# Nanobody mutations against a bacterial four helix bundle protein

The target is a bacterial four helix bundle protein.

Target sequence: MPVYKNFEDLPVWKISKDLAVEIYQVTKGEKFRKDYALVDQIRRAAISVSSNIAEGFERGSKKEFIQFLYIAKGSLGEVRSQLQVCFELGYINKEKLNTLLSQAYDLSNQLGAFISSIKKRIKI

Starting nanobody, numbered sequentially along the chain: QVQLQESGGGLVQPGGSLRLSCAASGDISKFEIMGWYRQSPGKQRELVATIVNGGGAGHVYSVKGRFTISRENAKNAWYLQMNSLKPEDTGVYYCHALSDGRGDSWGQGTQVTVSS

Predicted structure:
């Protein structure tokens, strides 16, 4: 993975960071005010997406990068699940849910393709 | 080095639409990443949307649902359909491509202005 100099240049990292910031902004809403457990869980999952992309990149081996990208996909699955819970509890409206879910689904597909691209460049 | 050329920018009223095109001098089916960035005055260039080869499109939150990136391999081009434009979308839009053997390439930019 030497095509990019820094993990900050990766579009998947940029989109994952953008999603995490939006999750923080959304969970500052008044309806989340006393649900500390759900807020803490979804914020941790959202941050873990971008953090695992960055950590995998910094580890320096393509096999480790692939491993961390799969972990990032897993954290993204947690975010998607928790967003559905936020909607069902009335904490977010359907328009917000659909926008965030669509961004998360697109990012998951891009992570999958990125992993496949890396696998093709290493003969494993 | 692949050369990229943007077109389709212009002046439009809020709520309007524009379609940006990026024409490439090479075979885009071999690009790993294609994208659109924008730069507002006094700000840094920021990602708007990207295609990862084999993985489809991704968009930043602020444009999700309003903008759509797409590509047309037969024409060596990709596009940004911009709907429901807002004044905040004003800036210079750059297309970007990345290929493992060629490094990254940028277009020269096209101005998009959203104003009443």
């Amino acid at each position: 993975m030497p095509v990019y100099k820094n993990f900050e240049d990766l579009p998947v990292w940029k989109i994952s960071k953008d999603l995490a910031v939006e999750i923080y902004q959304v969970t500052k809403g008044e309806k989340f005010r006393k649900d500390y457990a759900l807020v803490d869980q979804i914020r941790r999952a959202a941050i873990s997406v971008s953090s695992n992309i960055a950590e995998g990149f910094e580890r320096g081996s393509k096999k480790e990068f692939i491993q961390f990208l799969y972990i990032a996909k897993g954290s993204l699955g947690e975010v998607r699940s928790q967003l559905q819970v936020c909607f069902e509890l009335g904490y977010i409206n359907k328009e917000k849910l659909n926008t965030l879910l669509s961004q998360a689904y697109d990012l998951s597909n891009q992570l999958g393709a990125f992993i496949s691209s890396i696998k093709k460049r290493i003969k494993i | 080095q692949v050369q990229l050329q943007e077109s389709g920018g212009g002046l439009v009223q809020p709520g309007g639409s524009l379609r940006l095109s990026c024409a490439a001098s090479g075979d885009i089916s071999k690009f790993e990443i294609m994208g659109w960035y924008r730069q507002s005055p006094g700000k840094q260039r920021e990602l708007v949307a990207t295609i990862v080869n084999g993985g489809g499109a991704g968009h930043v939150y602020s444009v999700k649902g309003r903008f759509t990136i797409s590509r047309e391999n037969a024409k060596n081009a990709w596009y940004l359909q911009m709907n429901s434009l807002k004044p905040e979308d004003t800036g210079v839009y750059y297309c970007h491509a990345l290929s493992d053997g060629r490094g990254d390439s940028w277009g020269q930019g096209t101005q998009v202005t959203v104003s009443s």

All structures and outcomes here are computed predictions, and none has been tested by experiment.

## Mutant 1: E32D, T50D, L98Y

In the starting binder, E32 in CDR1 forms a salt bridge with target R121, T50 in CDR2 touches target P11 and has a backbone hydrogen bond to Q110, and L98 in CDR3 rests on target loop residues V3 and Y4. The mutant is a far poorer predicted binder, with no reliable pose. Placing a charge against proline may be costly, but the three effects cannot be separated.

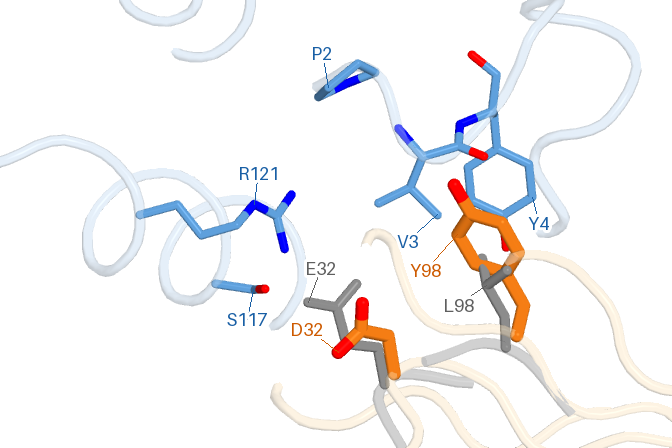
E32D and L98Y overlaid on the incumbent's pose near target V3, Y4 and R121, with old side chains gray, new ones orange and target residues blue. These views use one predicted model apiece and draw its polar contacts as dashes; the description keeps to bonds found in a majority of the models.

## Mutant 2: G55Y, L98G

Binder G55 in CDR2 grazes target N109, Q110 and A113, while L98 covers target V3 and Y4. This pair comes out far behind in the prediction, and its placement is uncertain. The tyrosine may crowd the target helix, or the new glycine may loosen CDR3.

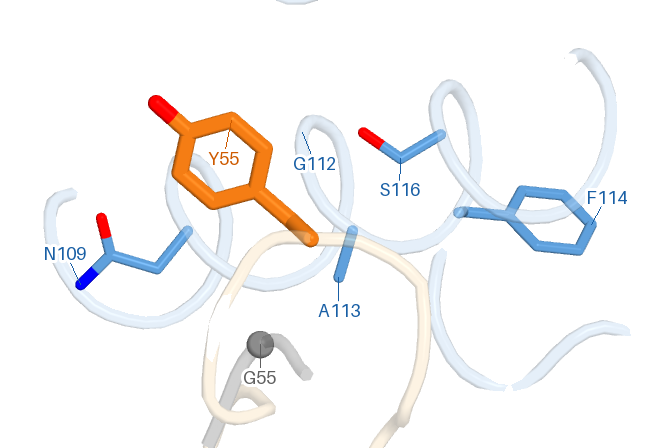
G55Y overlaid on the incumbent's pose near target N109 and A113.

## Mutant 3: G58V

Binder G58 in CDR2 lightly touches target I15, D106 and Q110. Valine here makes a much poorer predicted binder. No dependable pose emerges, perhaps because a branched side chain is too bulky so close to the target helices.

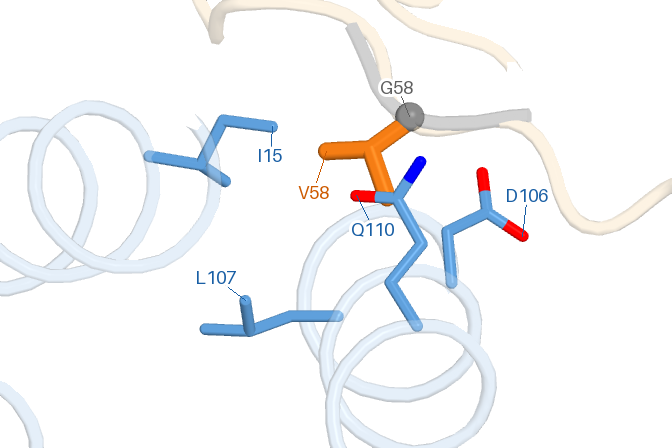
G58V overlaid on the incumbent's pose near target I15, D106 and Q110.

## Mutant 4: G56N

Binder G56 in CDR2 makes a backbone hydrogen bond to target Q110. The mutant falls far behind in the prediction and has no clear binding mode. Asparagine's short polar side chain may disturb the loop geometry behind that bond.

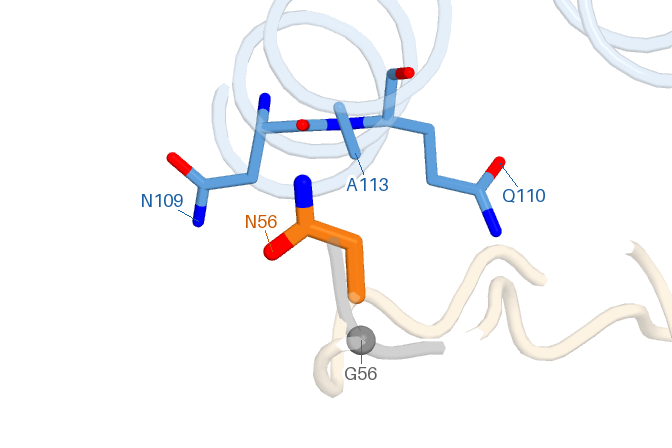
G56N overlaid on the incumbent's pose near target N109, Q110 and A113.

## Mutant 5: T50W, G54Y

Binder T50 sits against target P11 and Q110, and G54, also in CDR2, just reaches target A113. The result is a far poorer predicted binder that cannot be placed with confidence. Either aromatic ring could be too large for its site.

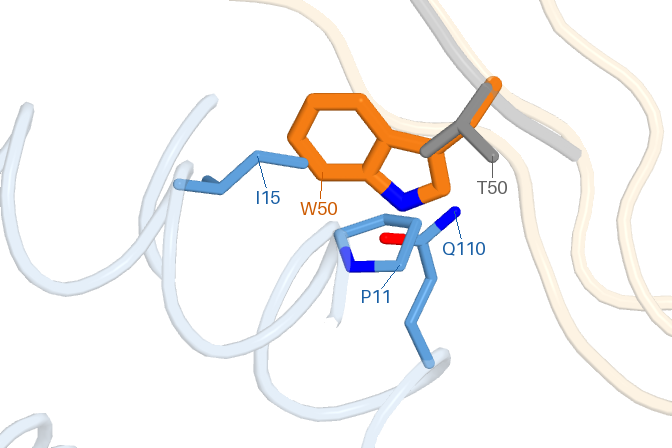
T50W overlaid on the incumbent's pose near target P11, I15 and Q110.

## Mutant 6: G54V, L98Y, D100P

Binder G54 skims target A113. In CDR3, L98 lies on target V3 and Y4, and D100 brushes target R121. The prediction puts this mutant far behind, without a settled pose. Valine and proline both restrict the backbone and might reshape their loops, though the tyrosine could also be responsible.

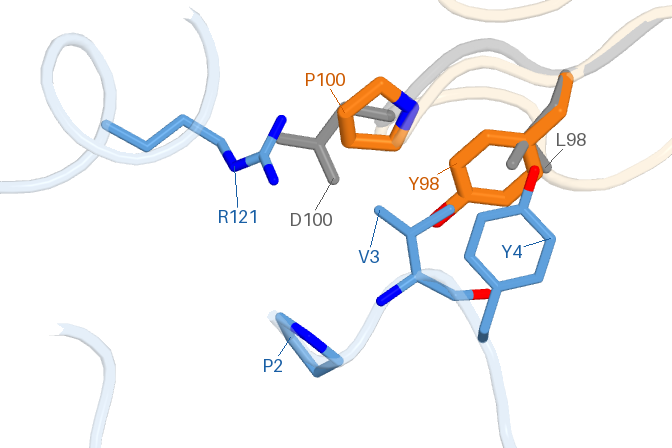
L98Y and D100P overlaid on the incumbent's pose near target V3, Y4 and R121.

## Mutant 7: E32D

This mutation shortens the binder side chain that pairs with target R121. The mutant is a better predicted binder and becomes the incumbent. D32 keeps the salt bridge, and binder D100 now packs against the same arginine. The shorter acid may hold R121 in a position that suits CDR3. E32D by itself therefore does not explain mutant 1.

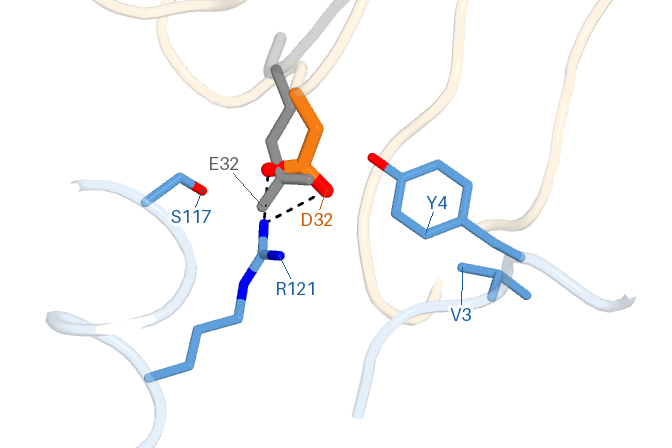
E32D with target V3, Y4, S117 and R121.

## Mutant 8: D32Q, V52I, L98Y

In the incumbent, D32 pairs with target R121, V52 in CDR2 contacts target Q110, A113 and F114, and L98 touches target Y4. The mutant comes out far behind in the prediction, with no trustworthy pose. Glutamine removes the charge needed for the salt bridge, but added bulk at 52 or 98 could matter as much.

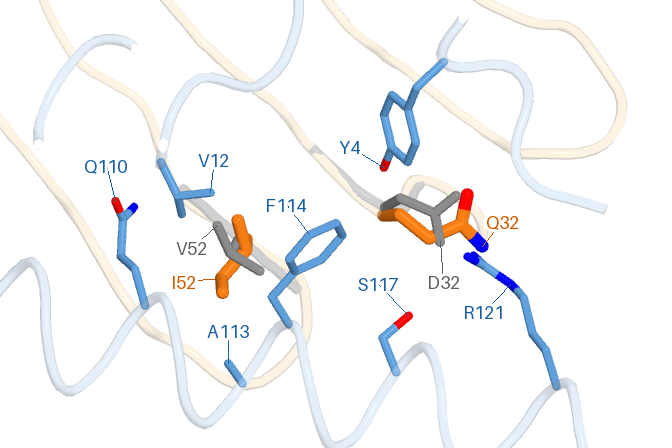
V52I and D32Q overlaid on the incumbent's pose near target Q110, A113, F114 and R121.

## Mutant 9: G58A, L98W

Binder G58 has only glancing contact with target I15, D106 and Q110, and L98 leans on target Y4. Enlarging both gives a much poorer predicted binder. The pose is unreliable, so the contacts cannot show which mutation is at fault.

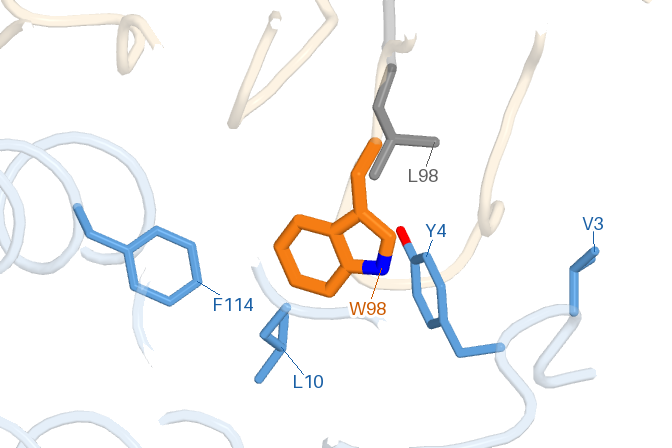
L98W with target V3, Y4, L10 and F114.

## Mutant 10: G58A

Here the only change is a methyl group at binder position 58, beside target I15, D106 and Q110. The mutant lands far behind in the prediction and lacks a convincing pose. In this background even alanine is enough to upset the modelled complex, possibly through tight spacing or lost glycine flexibility.

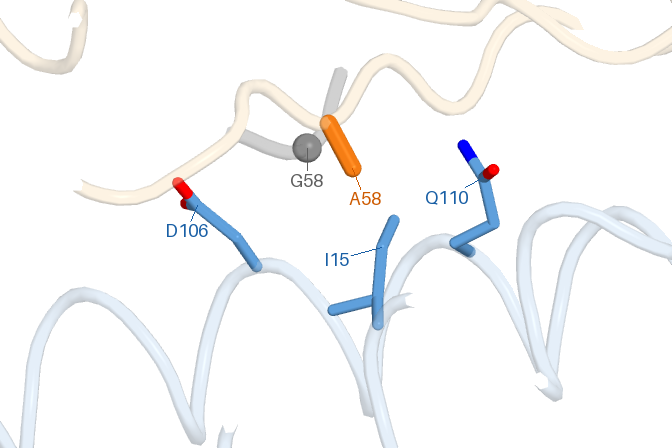
G58A with target I15, D106 and Q110.

## Mutant 11: D32Y, T50W, L98W

Aromatics replace binder D32, which pairs with target R121, T50, which meets target P11 and Q110, and L98, which touches target Y4. This is a far poorer predicted binder, with no well-defined placement. Loss of the charge pair and crowding are both plausible causes.

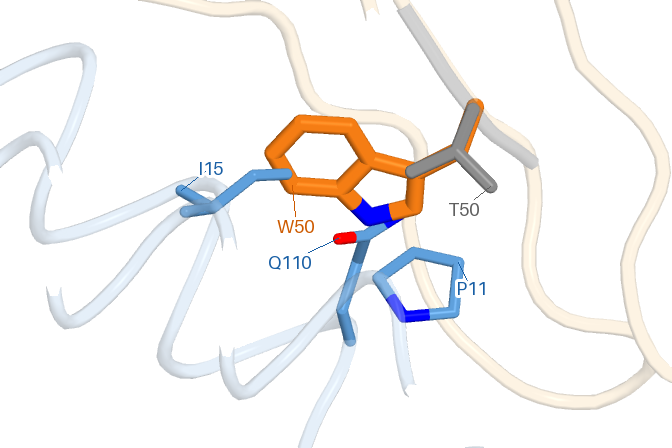
T50W overlaid on the incumbent's pose near target P11, I15 and Q110.

## Mutant 12: V52M

Binder V52 lies against Q110, A113 and F114 on a target helix. The mutant comes out behind in the prediction. M52 keeps contact with target Q110 and A113 but loses F114. In the framework, binder Y61 gains a hydrogen bond to target E22 and leaves target L100, which suggests that the longer side chain shifts how the whole nanobody sits.

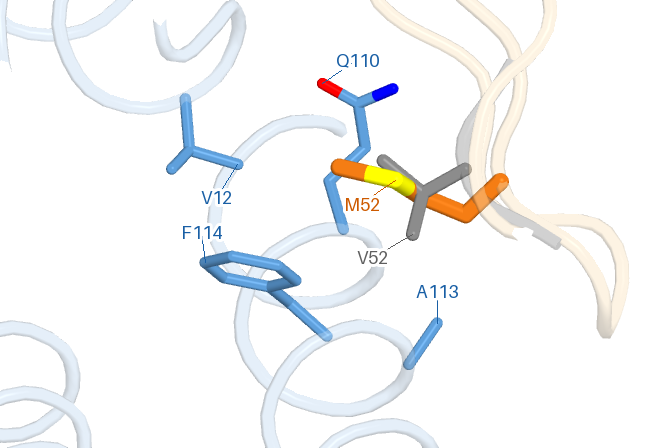
V52M with target V12, Q110, A113 and F114.

## Mutant 13: T50I

Binder T50 rests on target P11 and shares a backbone hydrogen bond with target Q110. With isoleucine, the design is a much poorer predicted binder and has no secure pose. The replacement is larger and lacks a hydroxyl, so the site probably prefers a small polar residue.

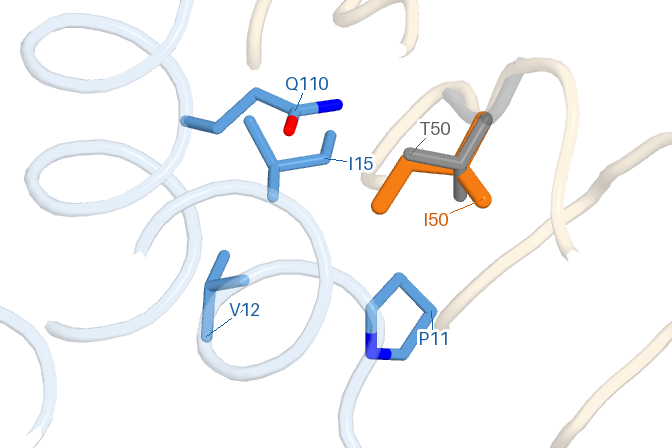
T50I overlaid on the incumbent's pose near target P11, V12, I15 and Q110.

## Mutant 14: G58A, D100W

Binder G58 grazes target I15, D106 and Q110, while D100 packs against target R121 and forms a salt bridge with it. The pair comes out ahead in the prediction, and both mutations join E32D in the incumbent.

A58 packs against target Q110. W100 gives up the salt bridge but contacts target Y4, F114 and R121 and hydrogen-bonds to S117. An indole suits this patch, offering a broad face to the aromatic rings and arginine, and an NH for hydrogen bonding. Since D100W is the only difference from mutant 10, it accounts for the reversal. It may anchor the complex well enough to accommodate alanine, although whether A58 itself helps is unknown.

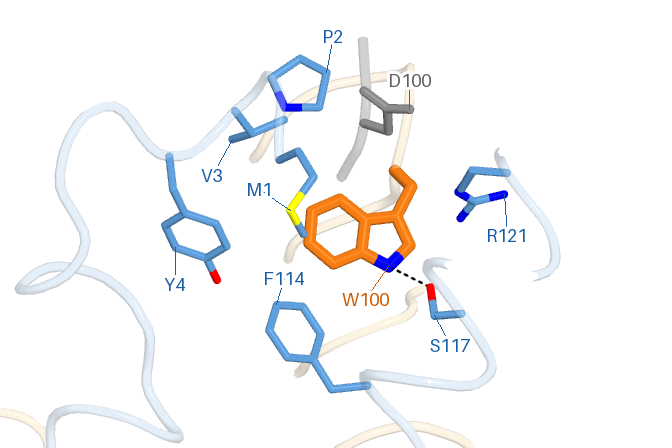
D100W with target Y4, F114, S117 and R121.

## Mutant 15: V52M

In the incumbent carrying A58 and W100, V52 packs only against target Q110. Methionine now gives a better predicted binder and is carried forward. M52 reaches target A113 and F114 as well as Q110, and binder W100 settles against target S117. Binder T50 trades its backbone hydrogen bond with target Q110 for another hydrogen bond to that residue, while D32 loses its salt bridge to target R121.

Methionine seems to restore packing that valine no longer supplies, whereas in mutant 12 valine already reached those residues. The same mutation can thus have opposite effects in different backgrounds.

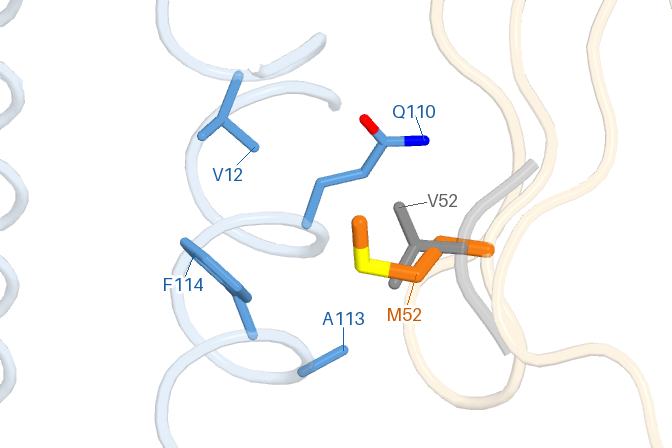
V52M with target V12, Q110, A113 and F114.

## Mutant 16: I51L, A57N, A58M

In binder CDR2, I51 brushes target Q110, A57 skims target D106 and Q110, and A58 packs against that same glutamine. The prediction leaves this mutant far behind, with its pose unresolved. Crowding by M58 would agree with the G58V result, but the other mutations may contribute.

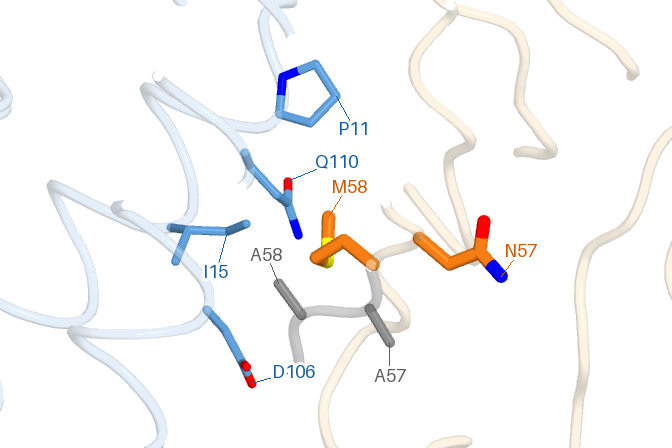
A58M and A57N with target P11, I15, D106 and Q110.

## Mutant 17: G56Q, L98A, G101E

Binder G56 has its backbone hydrogen bond to target Q110, L98 lies on target V3 and Y4, and G101 in CDR3 makes no lasting contact. The mutant is a better predicted binder, and all three mutations enter the incumbent.

Q56 keeps the backbone bond and lies along target N109, Q110 and A113. E101 packs against target R121, with no salt bridge predicted. A98 hardly reaches the target loop, while binder W100 gains contact with target M1 and a backbone-to-backbone hydrogen bond with V3. In exchange, M52 loses target A113 and F114, and W100 stops packing on target S117.

A smaller residue at 98 may let CDR3 approach the target's N-terminus. Glutamine may reach along the helix better than asparagine does in mutant 4, though the background also differs. No single mutation can be given the credit.

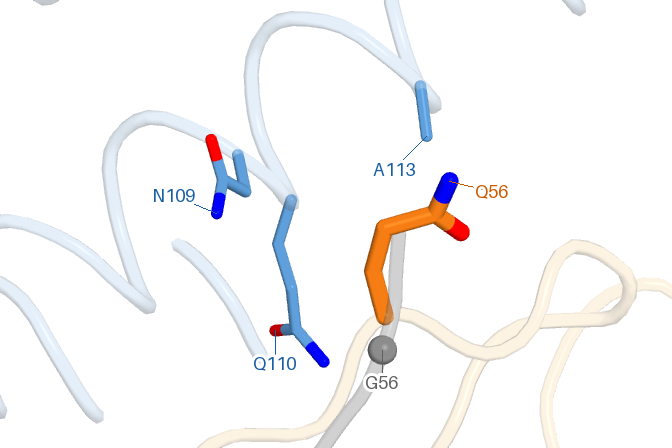
G56Q with target N109, Q110 and A113.

## Mutant 18: A57H

Binder A57 makes only light contact with target D106 and Q110. The mutant is about level in the prediction, so the incumbent stays. H57 is just as loosely engaged, suggesting that the side chain points mostly away from the target. Binder V60 loses contact with target D18, and binder K64 with target T99, at no evident net cost.

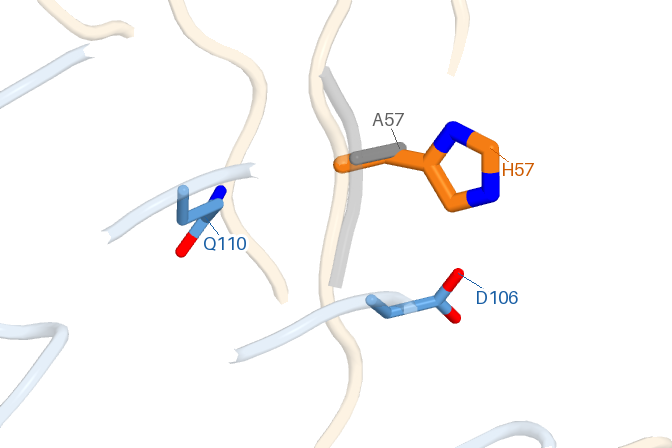
A57H with target D106 and Q110.

## Mutant 19: I33R

Binder I33 in CDR1 sits on target P11. Arginine comes out far behind in the prediction and yields no reliable pose. A long, charged side chain is probably a poor match for this nonpolar contact.

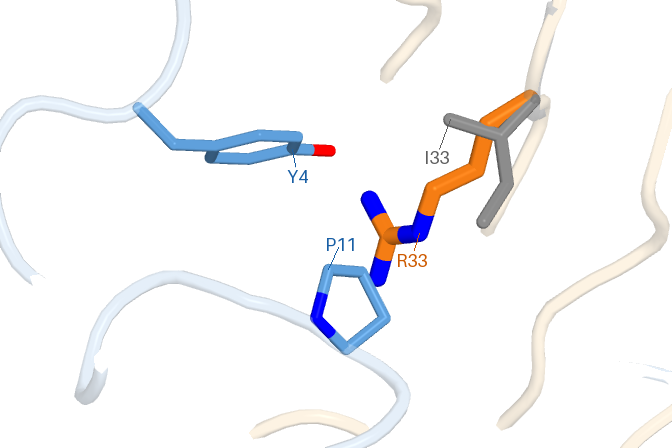
I33R overlaid on the incumbent's pose near target Y4 and P11.

## Final design: E32D, V52M, G56Q, G58A, L98A, D100W, G101E

Mutant 17 is the best design overall. It is a far better predicted binder than the start, and its interface is modelled with confidence.

Final sequence: QVQLQESGGGLVQPGGSLRLSCAASGDISKFDIMGWYRQSPGKQRELVATIMNGGQAAHVYSVKGRFTISRENAKNAWYLQMNSLKPEDTGVYYCHAASWERGDSWGQGTQVTVSS

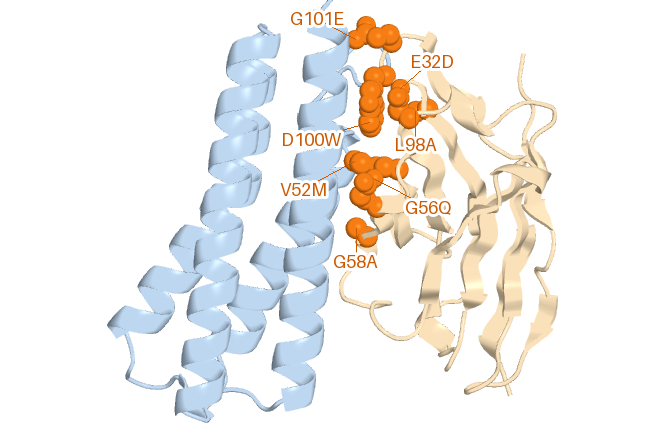
The whole final complex, with the target pale blue, the binder pale orange and side chains that differ from the start as orange spheres.

## What this target wants from a binder

The predictions favor tryptophan at binder position 100, bridging the target's N-terminal loop and helix residues F114, S117 and R121. Alanine at 98 and glutamate at 101 accompany it, though neither is tested alone. Aspartate at 32 is favored over glutamate in the starting background, but its salt bridge does not persist.

Around target P11 and Q110, the favored binder has nonpolar I33, small polar T50, Q56 with its backbone hydrogen bond, and a small residue at 58. A58 is favored only in designs with W100, and M52 only once both are present. The unmutated framework also carries the modelled interface: binder L47 covers target P11, K14 and I15, V60 and Y61 meet target D18, Y61 also reaches target E22, K96, T99 and L100, and binder K64 forms a salt bridge with target D106.

The predictions argue against arginine at 33, larger residues at 50, asparagine at 56 and anything bigger than alanine at 58. Aromatics at 98 and bulky residues at 54 or 55 appear only in much poorer predicted binders, but always alongside other mutations, so the case against them is less certain.